# Designing a minibinder for an oyster C-type lectin domain-containing protein

The target, a C-type lectin domain-containing protein from Ostreidae: MTNKFAFVVVVWVCMTIQVYSARCHVGWIRFQNKCYWFSHDSRPWGEAEGIVSVFHSKLAEPMTEAESNFLISHSQIQPSDYWIGISDMIEEGRWIYSSNQNVIQMNGWAPGEPNGHTGENCVQLRSGVHGKWIDIGCGQNYRIICEAKVKEIDGIIG

The starting binder: SKEEKLAALEAENEKKFNELIEMYREAKKASGGEREGKYQDISNEFDSANEYYEKKLEEILSSQ

Every structure and outcome here is a computed prediction rather than a measurement.

## 1. R25E

Is R25E better than the starting design, worse, or a tie? A predicted tie, so the original remains the working design. Arg25, on the binder's first helix, lies near the target's like-charged Arg43. Glu25 forms a salt bridge with that arginine but sits close to the target's negative Asp41. The binder also shifts, losing hydrogen bonds to the target's Val26 and His40 while making new contacts elsewhere. Gains and losses may cancel.

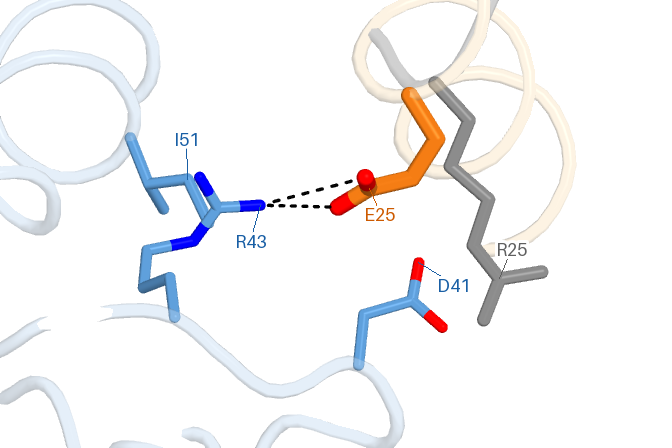
R25E near the target's Asp41, Arg43 and Ile51, with the old binder overlaid on the new pose, the old side chain gray, the new one orange and target residues blue. The close-ups each come from a single predicted structure, whose polar contacts are dashed; a bond that most other predictions lack is treated as absent in the text.

## 2. N18E

Does N18E weaken the interaction? No, it is predicted to tighten, and this candidate becomes the working design. Asn18, on the first helix, only grazes the target's Asp41. Glu18 puts a like charge beside it, which would normally be unfavorable. The binder's Ile21 now rests against Asp41, but the contacts do not really explain the gain.

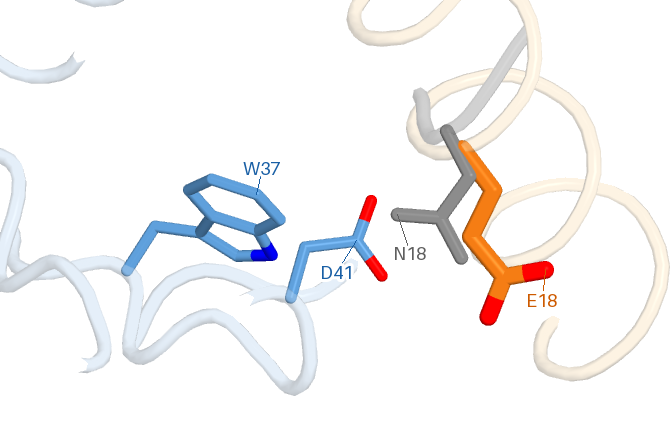
N18E with the target's Trp37 and Asp41.

## 3. L20Q

Does L20Q gain or lose affinity? It loses a great deal of predicted affinity and is dropped. Leu20, on the first helix, lies against the target's Phe55. With glutamine there, the binder cannot be placed reliably, so new contacts are unknown. A polar amide is probably a poor substitute for leucine against an aromatic ring.

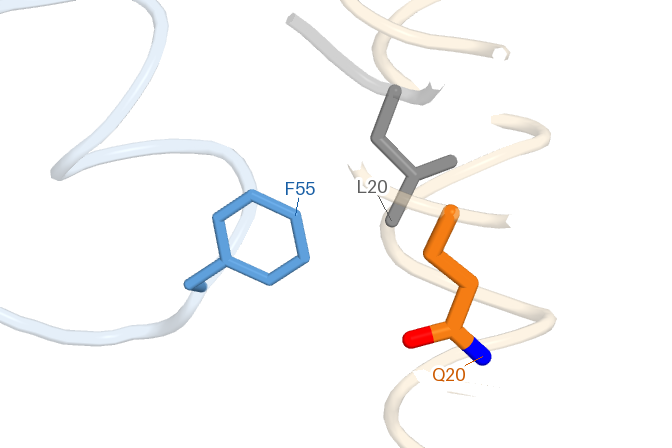
L20Q with the target's Phe55.

## 4. L57R

What's the verdict on L57R? Favorable: modelled binding is stronger, and the change joins N18E in the working design. Leu57, on the binder's second helix, touches the target's Val26. Arg57 keeps that contact and adds a hydrogen bond to the backbone of the target's Cys24. Arginine seems suited to this loop because it offers both a nonpolar stem and a hydrogen-bonding tip.

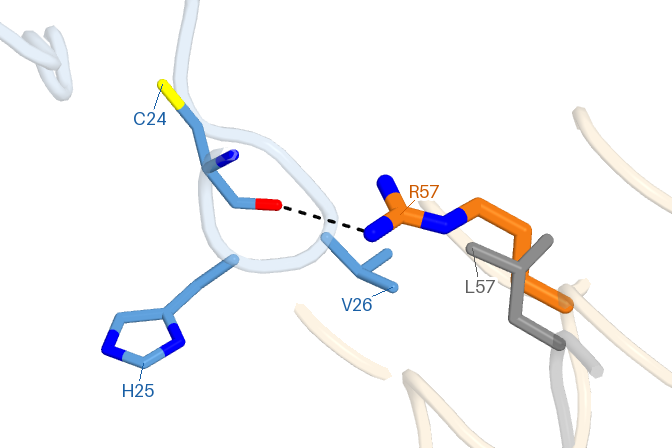
L57R beside the target's Cys24, His25 and Val26.

## 5. S43R

Is there any binding penalty from S43R? Yes, a large predicted one, so serine stays. Ser43, on the second helix, hydrogen-bonds to the backbone of the target's Val54. Arginine gives up that bond and leans on the target's Val54 and His56. Other contacts rearrange: the binder's Phe17 leaves the target's Trp28, and Arg25 replaces Lys28 as the binder's salt-bridge partner for the target's Glu47. The lost bond and added bulk may both contribute.

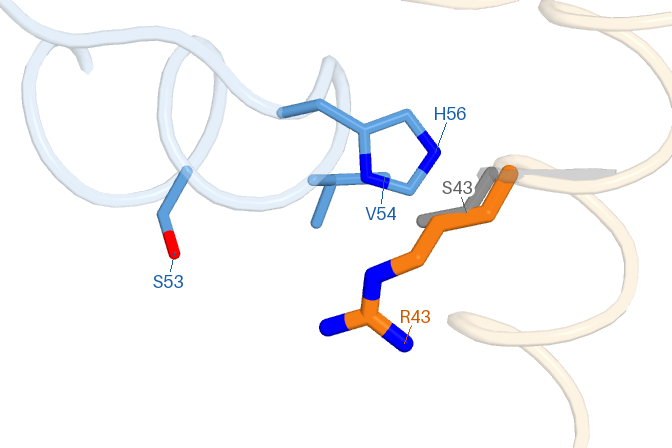
S43R beside the target's Ser53, Val54 and His56.

## 6. L20A

Does L20A hold the target more firmly than the working design does? No, far less firmly in the prediction, and it is set aside. Ala20 still touches the target's Phe55, but offers much less surface than leucine. The binder's Phe46 also loses contact with the target's Trp28 and His56. Together with L20Q, this suggests that position 20 needs both bulk and nonpolar character.

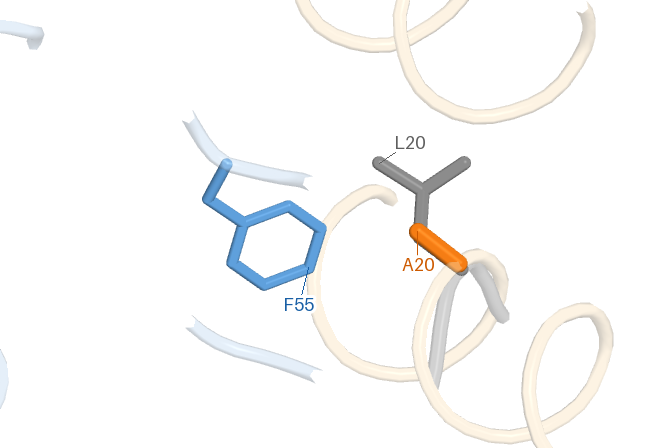
L20A with the target's Phe55.

## 7. Y53F

How does Y53F rate: better, worse or a tie? A computed tie, and tyrosine stays. At this second-helix position, either ring rests on the target's Val26. The hydroxyl, which phenylalanine lacks, appears to add little.

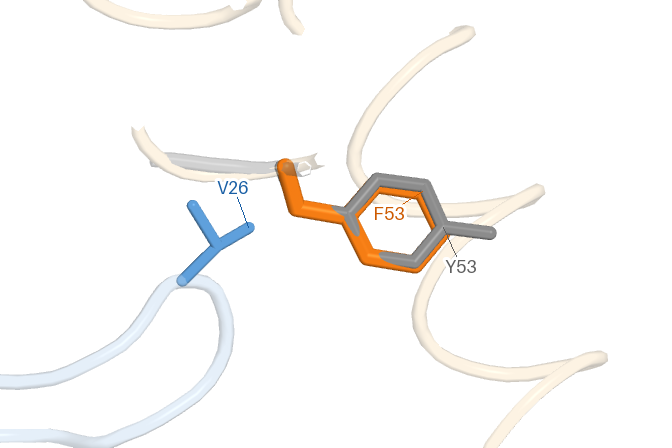
Y53F with the target's Val26.

## 8. Y24F

Does Y24F loosen the binder's grip? No, the predicted interaction is essentially unaffected, and the change is not adopted. Tyr24, on the first helix, covers Gly50, Ile51 and Val54 on a target helix, and Phe24 covers the same patch. This nonpolar surface probably relies on the ring they share.

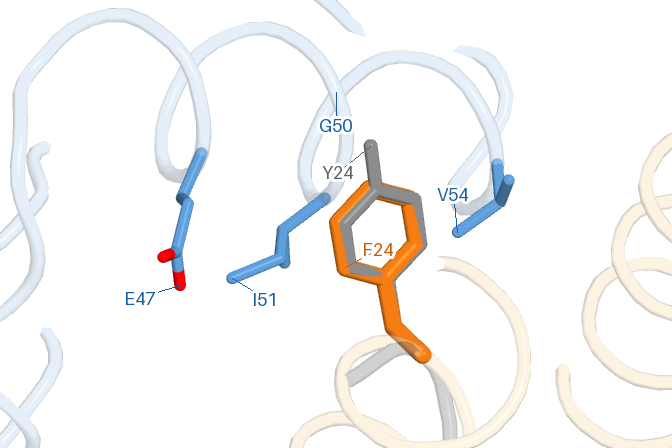
Y24F with the target's Glu47, Gly50, Ile51 and Val54.

## 9. F17L

Does affinity rise or fall with F17L? Predicted affinity rises, and the working design now carries N18E, L57R and F17L. Phe17, on the first helix, contacts the target's Trp28 and Trp37, whereas Leu17 contacts Trp37 and Phe55. Three other binder residues gain target contacts: Leu9 with Val26, Glu14 with Trp37 and Ile21 with Phe55. The smaller, still nonpolar leucine may let the helix settle more snugly among these aromatic rings.

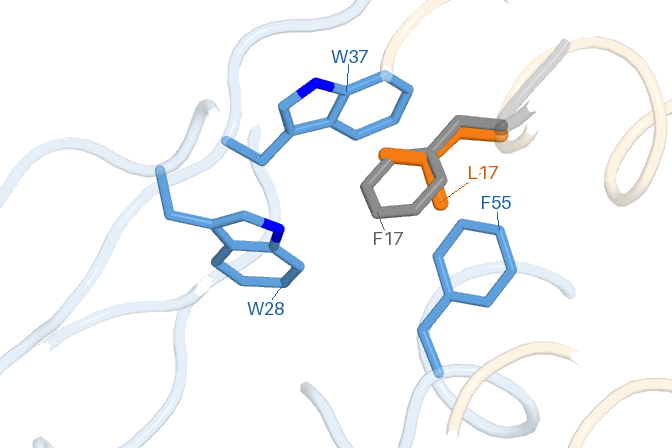
F17L among the target's Trp28, Trp37 and Phe55.

## 10. Y24F

What's the verdict on Y24F with Leu17 in place? Indifferent: computed binding hardly moves, so Tyr24 remains. Both rings again cover the target's Gly50, Ile51 and Val54. A salt bridge appears between the binder's Glu54 and the target's Lys151, with no evident net benefit.

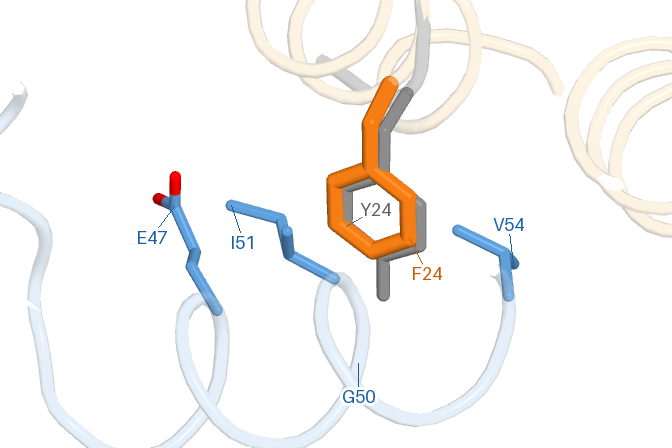
Y24F beside the target's Glu47, Gly50, Ile51 and Val54.

## 11. A30F

Does A30F cost any binding? No penalty is predicted, and no bonus either, so alanine stays. Position 30 lies in the loop between the binder's helices, where neither residue makes lasting contact with the target. The added ring apparently has nothing there to grip.

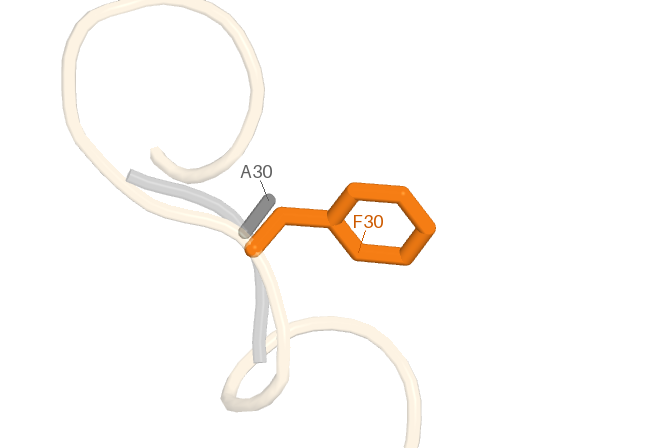
A30F, with no target residue near enough to be drawn.

## 12. K28M

Does K28M leave the target bound more firmly? No, about as firmly by prediction, and lysine is kept. Lys28, late in the first helix, lies along the target's Glu47 and forms a salt bridge with it. Uncharged methionine keeps only the packing. The bridge seems to be worth little, as is common where water competes for charged groups.

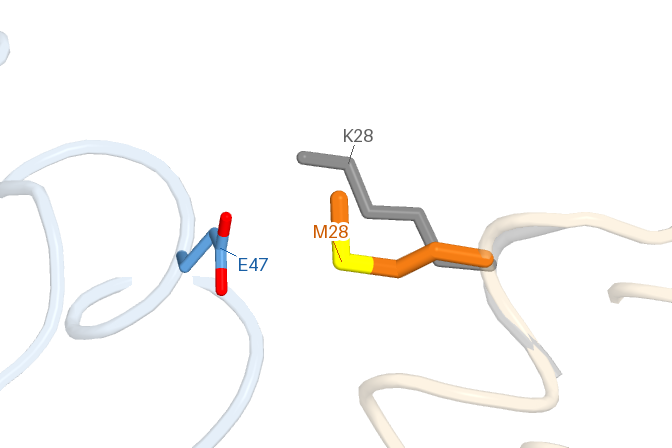
K28M with the target's Glu47.

## 13. L61E

Is L61E better, worse or a tie? A modelled tie, so it is not carried forward. Leu61, near the end of the second helix, has no persistent target contact. Glu61 forms a salt bridge with the target's Arg23, which the binder's Arg57 now touches too. But the binder's Glu58 loses its own bridge to Arg23, so one pairing seems simply to replace another.

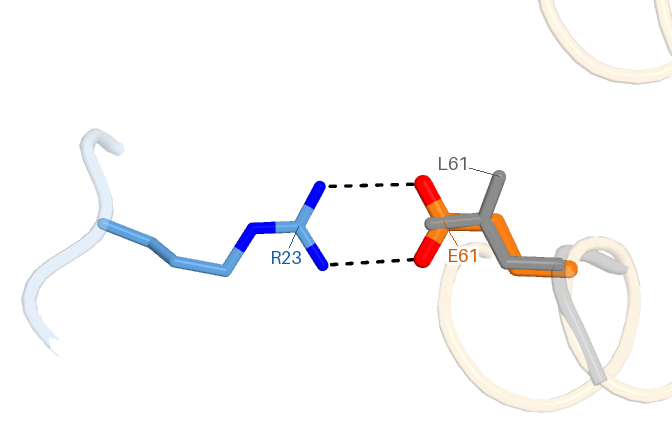
L61E with the target's Arg23.

## 14. R25G

Does R25G weaken the interaction? No, it is expected to stay much the same, and the working design keeps arginine. The binder's Arg25 touches the target's Arg43 despite their like charges, while Gly25 only brushes Arg43 and Glu47. The binder's Ile21 and Tyr24 pick up contacts with those two residues, respectively, and its Ile42 leaves the target's Val54. With glutamate also neutral earlier, this side chain appears to matter little.

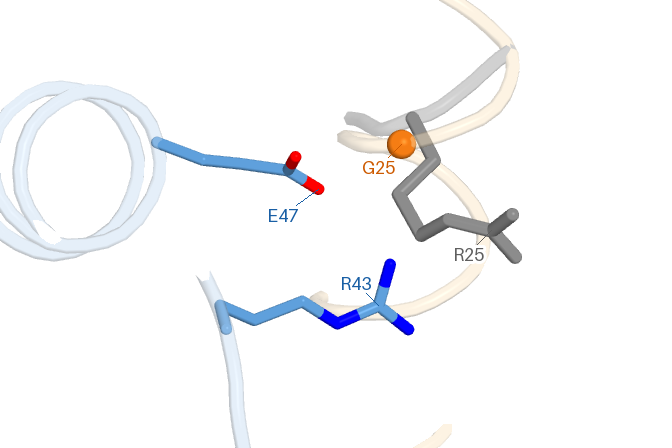
R25G near the target's Arg43 and Glu47.

## 15. N13A

Does N13A gain or lose affinity? Neither; predicted affinity is conserved, and Asn13 stays. This first-helix residue touches the target's Val26 and hydrogen-bonds to its backbone. Alanine keeps the contact without the bond. Meanwhile, the binder's Glu18 reaches the target's Trp37 and bonds to the His40 backbone, and its Glu22 pairs with the target's Arg43. These gains may compensate, or the original bond may be minor.

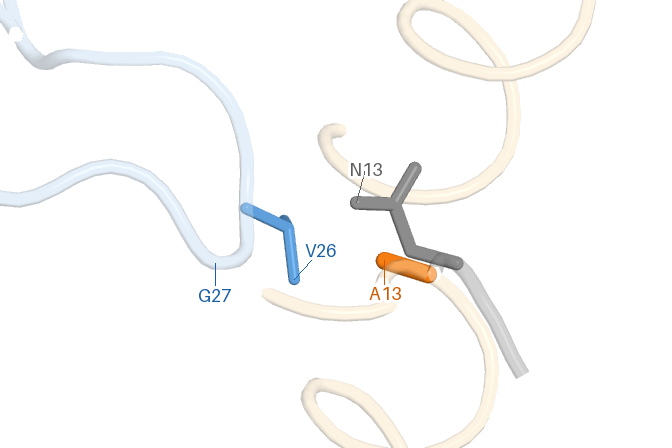
N13A beside the target's Val26 and Gly27.

## 16. Y53F

What's the verdict on Y53F with Leu17 in place? Indifferent: no real change in predicted binding, so tyrosine remains. Either ring still sits on the target's Val26, again suggesting that the hydroxyl is dispensable.

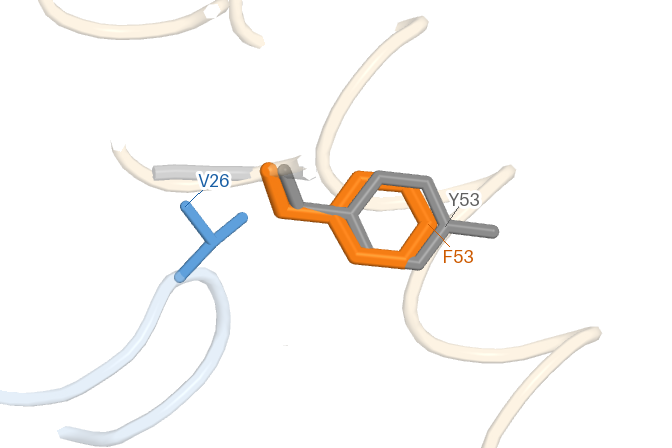
Y53F beside the target's Val26.

## What this target wants from a binder

The best design combines F17L, N18E and L57R, and is predicted to bind far better than the start, with a confidently modelled interface.

Its sequence: SKEEKLAALEAENEKKLEELIEMYREAKKASGGEREGKYQDISNEFDSANEYYEKKREEILSSQ

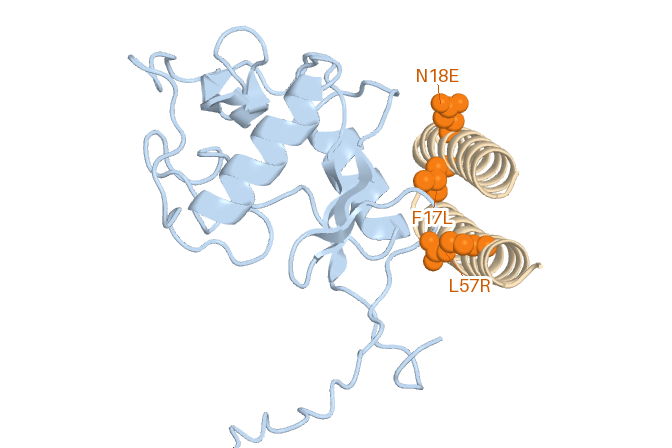
The final complex, with the target pale blue, the binder pale orange and side chains that differ from the start as orange spheres.

The predictions favor a nonpolar core over the target's Trp37, Ile51, Val54 and Phe55, supplied by the binder's Leu17, Leu20, Ile21, Tyr24 and Phe46. Leucine beats phenylalanine at 17, and either tyrosine or phenylalanine serves at 24 and 53. Ile21 and Phe46 make many contacts but are untested.

Around that core, they favor two binder side chains that hydrogen-bond to the target's backbone: small Ser43 to Val54, and long Arg57 to Cys24. Glutamate is preferred to asparagine at binder position 18, for unclear reasons.

The changes to avoid, by these predictions, are a small or polar residue at binder position 20 and a bulky arginine at 43. Those tried at 13, 25, 28, 30 and 61 make little difference, even when a salt bridge is gained or lost.